Client: How does a binder grip a site that is half greasy helix and half polar strand, with backbone groups that need hydrogen-bond partners? The target is the regulatory protein AsnC, and the binder is a 91-residue minibinder.

Target sequence: MAEIYQIDNLDRGILNALMENARTPYAELAKNFSVSPGTIHVRVEKMKQAGIITGTRVDIDPKQLGYDVCCFIGIILKSAKDYPSALKKLENLEEVVEAYYTTGHYSVFIKVMCRSIDALQQVLINKIQTIDEIQSTETLISLQNPIMRTITP

Starting binder: GEEEELFEEILERYERAFDNLLKEFGEINKERAERAREEFDRYVEKVRRAFKEGSGYSLKKTDKILKLLLREVARNAKRLKKRLEEERKKQ

Structure prediction before any mutation:
């Protein structure tokens, strides 16, 4: 059984620095936090093994790539037992970029990104609403995405 | 101005279409029709505010979005009606 790794102020500082620039050299971190580069290496490895650091990737702005439409779709399934098969089908749709199994009115809440409203309509009609497990969909068009960040450790 | 008047005409047309569709939907499932009404009203209010502030979608994009939402509600209602008819036959 895995325990939650408890991070300290040094770990927090390392995380914040790497979240700002994942290519920050360990020697620079060591200098900034007044520790050895070996200490930085050990702490980063511990956080990776604990699953706190899962990888790196570039940040992009989808609008600059022509993805002008973002929406959220609340999905009501015909039955709760249909979730695994419905999820599998949703995973195959490249336009679905996030999916959440939620409490409340919806069974699944997904985020969809498309290049246009016409493209969204085609995805909805031909890809999502053809999934037999889905009873209904309720589409919320995103008008603005003013906050887009992750937590502060 | 003339653009503002055309914008309101588009909204009023879709509000009337939603009213008619939601009355029919309410004959099938009142609770779902009322929720669909609330979601549509909130969307329309946000669209009006964005237009007034100069940050809204074009008239053409607004028309496409409202058409998409109307079609979705109609399809939800059709699926519910089919499901209820199938359940009645099993009884």
């Amino acid at each position: 059984m895995a325990e939650i790794y408890q991070i300290d102020n040094l770990d927090r500082g390392i995380l914040n620095a790497l979240m700002e620039n994942a290519r920050t050299p360990y020697a620079e971190l060591a200098k900034n936090f007044s520790v050895s580069p070996g200490t930085i290496h050990v702490r980063v490895e511990k956080m990776k093994q604990a699953g706190i650091i899962t990888g790196t990737r570039v940040d992009i702005d989808p609008k600059q790539l022509g993805y002008d439409v973002c929406c959220f779709i609340g999905i009501i399934l015909k039955s709760a037992k249909d979730y695994p098969s419905a999820l599998k089908k949703l995973e195959n749709l490249e336009e679905v970029v996030e999916a959440y199994y939620t409490t409340g009115h919806y069974s699944v809440f997904i985020k969809v990104m498309c290049r246009s409203i016409d493209a969204l309509q085609q995805v909805l009609i031909n890809k999502i609403q053809t999934i037999d497990e889905i009873q209904s969909t309720e589409t919320l068009i995103s008008l603005q995405n003013p906050i887009m960040r992750t937590i502060t450790p | 101005g003339e653009e503002e008047e055309l914008f309101e005409e588009i909204l009023e047309r879709y509000e009337r279409a939603f009213d008619n569709l939601l009355k029919e939907f309410g004959e099938i499932n009142k609770e779902r029709a009322e929720r669909a009404r609330e979601e549509f009203d909130r969307y329309v209010e946000k669209v009006r505010r964005a237009f007034k502030e100069g940050s809204g979608y074009s008239l053409k994009k607004t028309d496409k979005i409202l058409k998409l939402l109307l079609r979705e509600v109609a399809r939800n209602a059709k699926r519910l009606k089919k499901r209820l008819e199938e359940e009645r036959k099993k009884q």

Consultant: The starting design lays its third helix across both surfaces, with help from its second. Every structure and binding outcome here is computed, not measured. Each trial makes substitutions in the template, meaning the best binder so far.

Client: What comes of Arg35→Asn, Leu68→Asn and Asn76→Leu together?

Consultant: A predicted loss, with no reliable pose. In the template, Arg35 in helix 2 forms a salt bridge with target Glu138. In helix 3, Leu68 nestles against target Leu120, Gln121 and Leu124, and Asn76 hydrogen-bonds to the target's Thr137 backbone. A polar amide probably suits those leucines poorly, but no substitution is isolated.

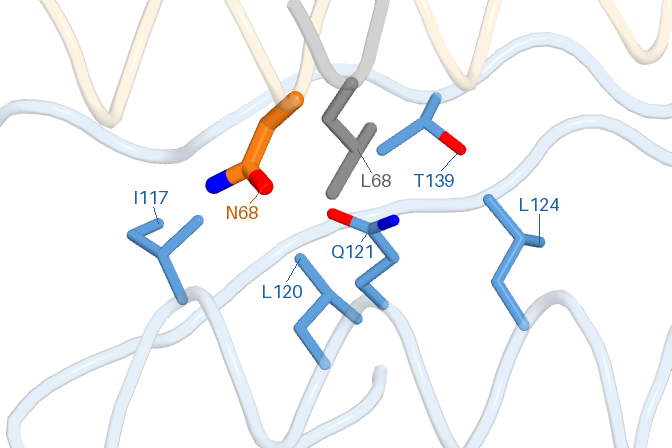
Leu68→Asn overlaid on the template's pose, old side chain gray and new orange, with target residues including Leu120 and Leu124 in blue. Only one of the repeated predictions is pictured each time, with dashes for its possible hydrogen bonds; the discussion ignores those that don't recur across predictions.

Client: And Lys61→Arg alone?

Consultant: It ranks worse. Lys61, in helix 3, rests against target Ile117, while the variant cannot be placed with confidence. The charge is unchanged, and that contact doesn't explain the loss.

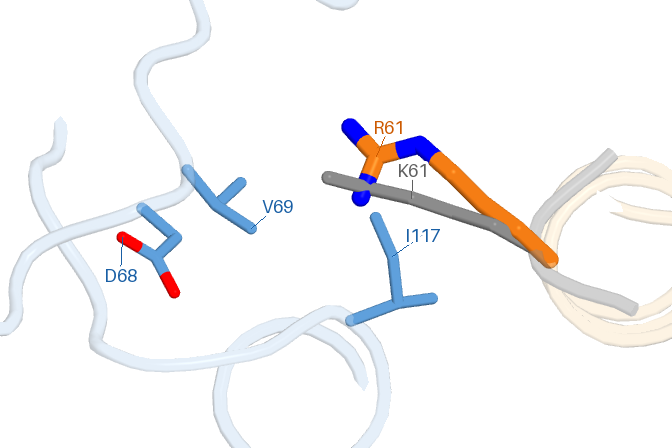
Lys61→Arg with target Asp68, Val69 and Ile117.

Client: How does Arg79→Met fare?

Consultant: About level, so it isn't kept. Arginine reaches from helix 3 to hydrogen-bond with the target backbone at Gln129 and Ile134; methionine has a backbone hydrogen bond with target Gln135 instead. The arginine's bonds appear dispensable.

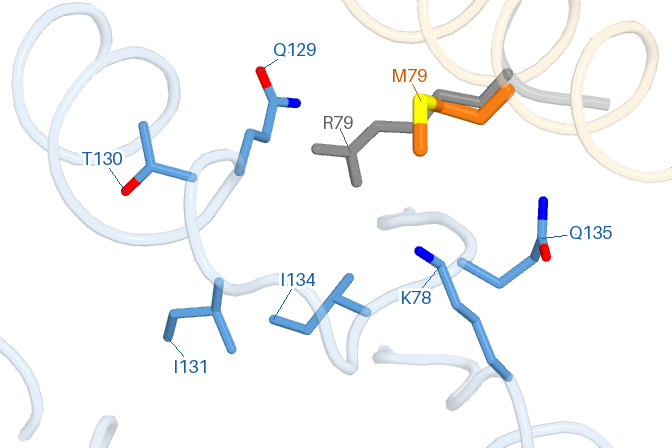
Arg79→Met with target Gln129, Ile134 and Gln135.

Client: What about Arg71→Gln?

Consultant: Predicted affinity hardly moves, and the template stays. A glancing contact from helix 3 to target Gln121 becomes a hydrogen bond, but binder Arg75 loses its bond to the target's Gln129 backbone, perhaps cancelling any benefit.

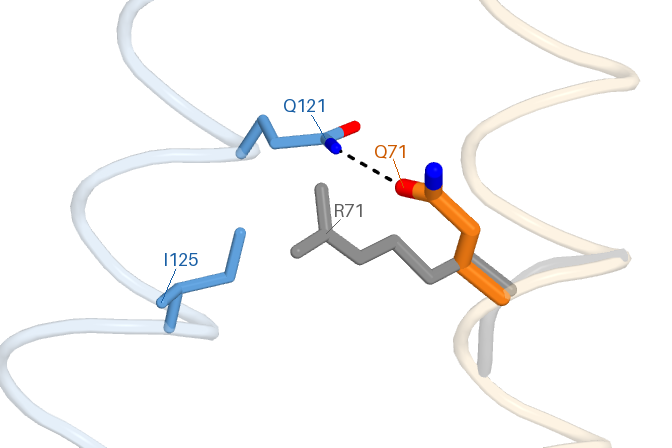
Arg71→Gln with target Gln121 and Ile125.

Client: And Tyr57→Asn, Glu72→Ser and Leu80→Thr?

Consultant: That combination comes out behind in the prediction and lacks a dependable pose. The binder's loop residue Tyr57 touches target Ser142 and Leu143, and Leu80 grazes target Gln135. Glu72, in helix 3, hydrogen-bonds to target Thr137 and Thr139. Serine may be too short for that network, though any of the three could be responsible.

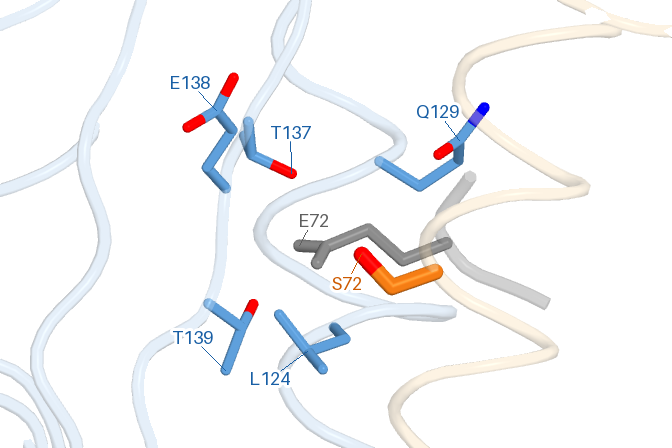
Glu72→Ser with target Thr137, Glu138 and Thr139.

Client: What of Tyr57→Gln, Lys64→Arg and Glu72→Lys?

Consultant: It is a poorer predicted binder, again without a trustworthy pose. Lysine cannot accept hydrogen bonds as Glu72 does, which is a plausible cause. However, the trial also removes the tyrosine ring and alters Lys64, the salt-bridge partner of target Asp118.

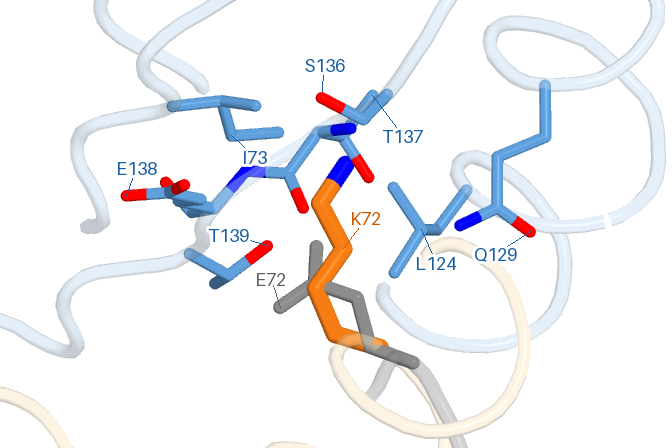
Glu72→Lys overlaid on the template's pose, with target Thr137, Glu138 and Thr139.

Client: How about Arg35→Ile, Lys61→Arg and Arg83→Leu?

Consultant: Predicted affinity decreases, and the pose is uncertain. Hydrocarbon side chains cannot reproduce Arg35's polar bonds to target His105 and Glu138, or Arg83's to target Gln135 and the Lys78 backbone. Yet Lys61→Arg ranks worse alone, so it might suffice.

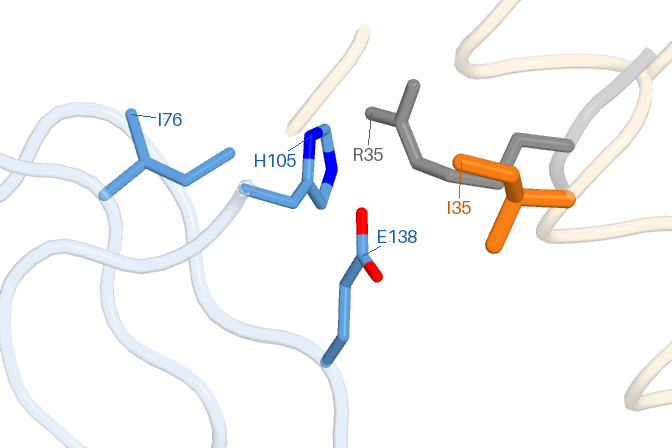
Arg35→Ile with target Ile76, His105 and Glu138.

Client: And Arg75→Phe, Arg79→Met and Arg83→Lys?

Consultant: A large predicted gain, and all three enter the template. These helix 3 arginines hydrogen-bond to target Lys78, Gln129, Ile134 and Gln135. In their place, Phe75 lies against target Gln129, while Met79 and Lys83 pack against target Gln135, with which Met79 also has a backbone hydrogen bond. Packing may serve better than clustered charges that are costly to strip of water. Met79 alone is neutral, so the gain seems to need at least one of the others.

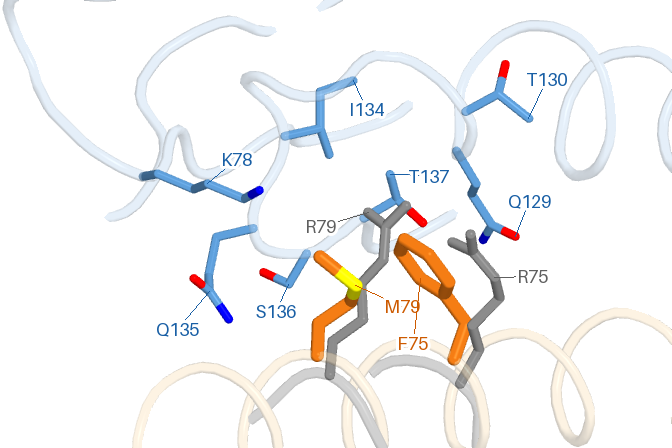
Arg79→Met and Arg75→Phe with target Gln129, Ile134 and Gln135.

Client: What does Ile65→Val do?

Consultant: It ranks about the same, so Ile65 stays in helix 3. Valine, one carbon smaller, still meets target Ile117 and Ile141. Binder Arg35 loses its hydrogen bond to target His105 and salt bridge to target Glu138, at no evident net cost.

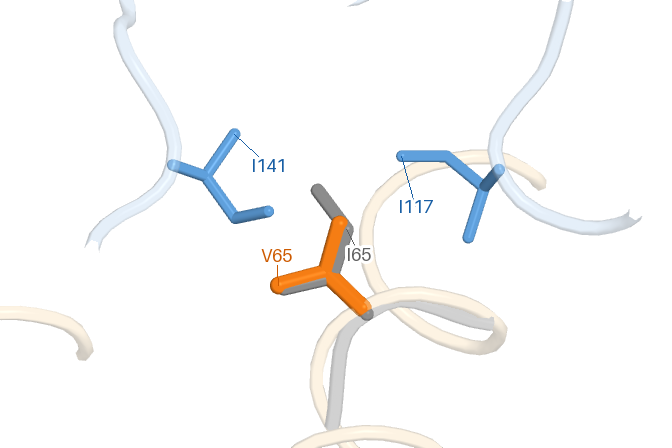
Ile65→Val with target Ile117 and Ile141.

Client: And Phe75→Asn?

Consultant: This one ranks worse. Asparagine still touches target Gln129, and binder Glu72 gains contact with target Leu124, but a small amide presumably offers less packing surface than the ring.

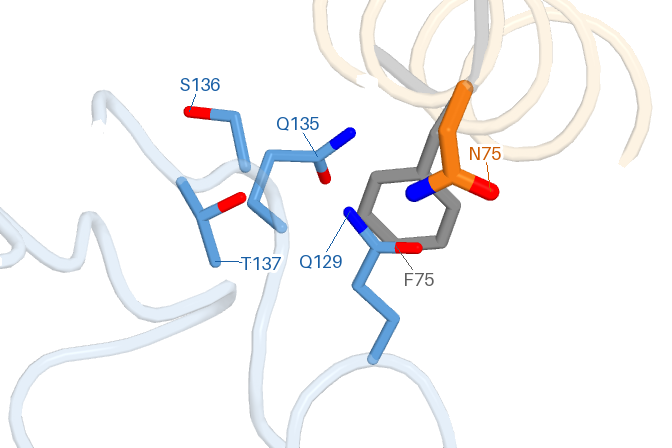
Phe75→Asn with target Gln129, Gln135, Ser136 and Thr137.

Client: What about Phe75→Gln?

Consultant: Also a predicted loss. The longer amide likewise contacts target Gln129, suggesting that reach is insufficient and that the ring's broad, nonpolar face matters.

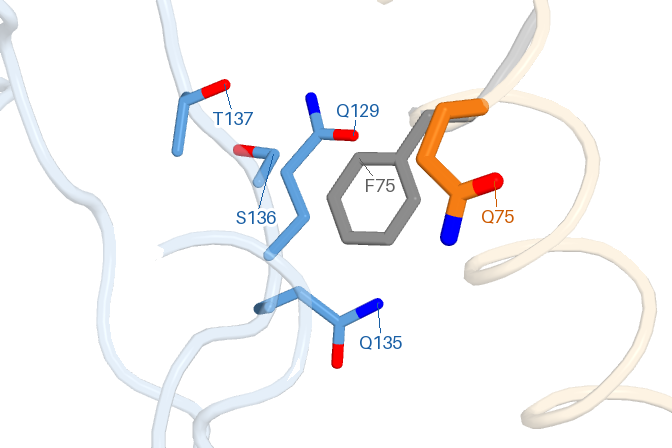
Phe75→Gln with target Gln129, Gln135, Ser136 and Thr137.

Client: How does Arg71→Tyr compare?

Consultant: The prediction is essentially unchanged, and Arg71 remains. Either side chain leans on target Gln121. With glutamine also neutral, this position looks tolerant.

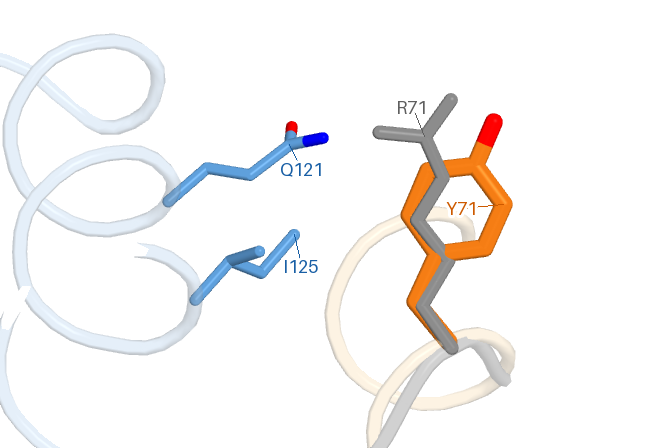
Arg71→Tyr with target Gln121 and Ile125.

Client: And Asn76→Tyr?

Consultant: Predicted affinity decreases sharply, and no convincing pose emerges. Asn76 fits against target Ser136 and hydrogen-bonds to the target's Thr137 backbone. A bulky ring probably cannot match that close approach to the strand.

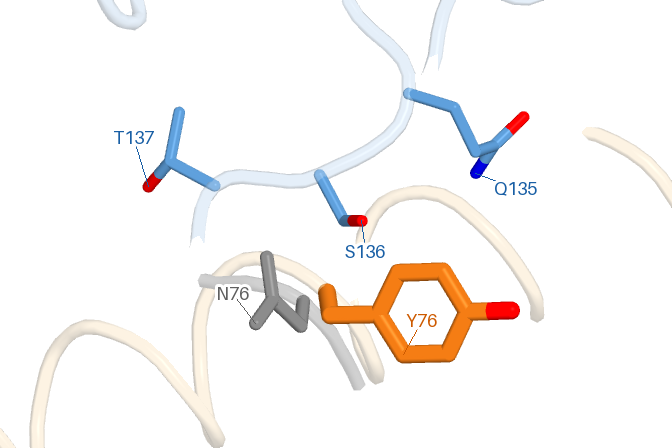
Asn76→Tyr with target Gln135, Ser136 and Thr137.

Client: What comes of Glu39→His?

Consultant: It comes out ahead in the prediction and joins the template. From helix 2, glutamate only brushes target Leu140, whereas histidine packs against it. Removing a negative charge near target Glu138 may also help.

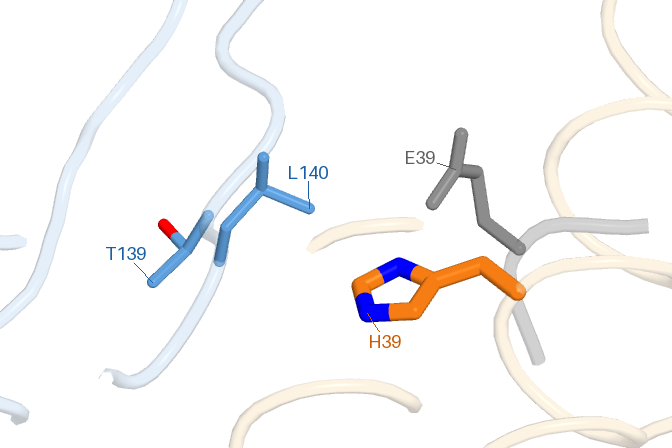
Glu39→His with target Thr139 and Leu140.

Client: And Arg35→His?

Consultant: That gives a better predicted binder, which becomes the template. Arginine's contacts with target His105 and its salt bridge to target Glu138 give way to a hydrogen bond and packing with that glutamate. Binder His39 gains the same interactions, so the two histidines, a helical turn apart, may act together.

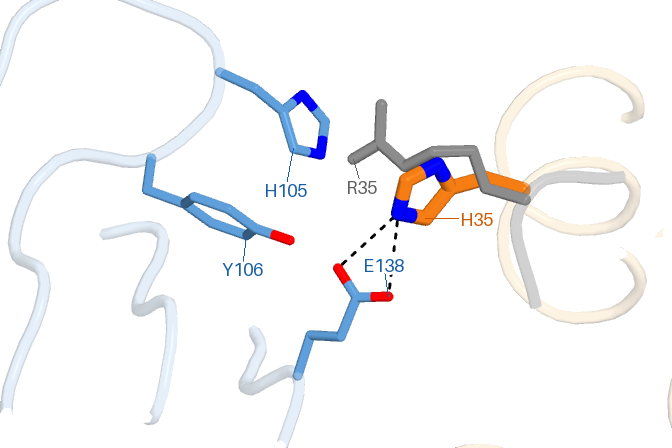
Arg35→His with target His105, Tyr106 and Glu138.

Client: How about His35→Tyr, Lys61→Arg and Lys82→Glu?

Consultant: Together they rank worse. Tyr35 touches target Glu138 without the hydrogen bond, and His39 loses its hold there too. Arg61 packs against target Ile117, which Lys61 only skims in this template, and binder position 82 has no steady contact either way. Breaking up the histidine pair is a plausible cause, but Arg61 may contribute.

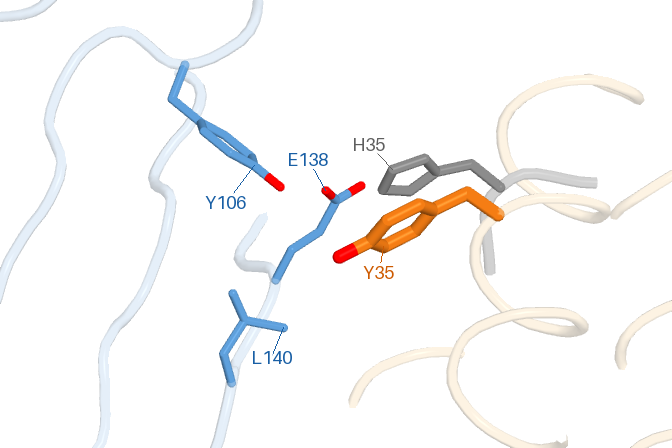
His35→Tyr with target Tyr106, Glu138 and Leu140.

Client: Which design is best overall?

Consultant: The one carrying Arg35→His, Glu39→His, Arg75→Phe, Arg79→Met and Arg83→Lys. It is a far better predicted binder than the start, with a confidently modelled interface.

Final binder: GEEEELFEEILERYERAFDNLLKEFGEINKERAEHAREHFDRYVEKVRRAFKEGSGYSLKKTDKILKLLLREVAFNAKMLKKKLEEERKKQ

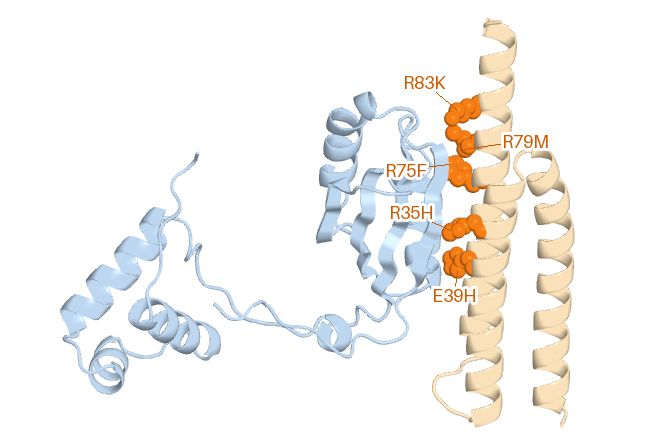
The final complex, target pale blue and binder pale orange, with side chains that differ from the start as orange spheres.

Client: So what does this target want from a binder?

Consultant: On the helical side, the predictions favor designs with aliphatic packing: Leu68 against target Leu120 and Leu124, and isoleucine or valine at 65 against target Ile117 and Ile141. Nearby, Lys64 pairs with target Asp118.

Along the strand, they favor well-placed polar groups: Glu72 bonding to target Thr137 and Thr139, a compact Asn76 meeting the backbone, and histidines at 35 and 39 sharing target Glu138. Support for Lys64, Leu68 and Glu72 comes only from contacts and combined substitutions.

Near target Gln129 and Gln135, they prefer Phe75, Met79 and Lys83 as a set over three arginines, while binder position 71 is permissive. They argue against amides at 75, tyrosine at 76 and arginine at 61.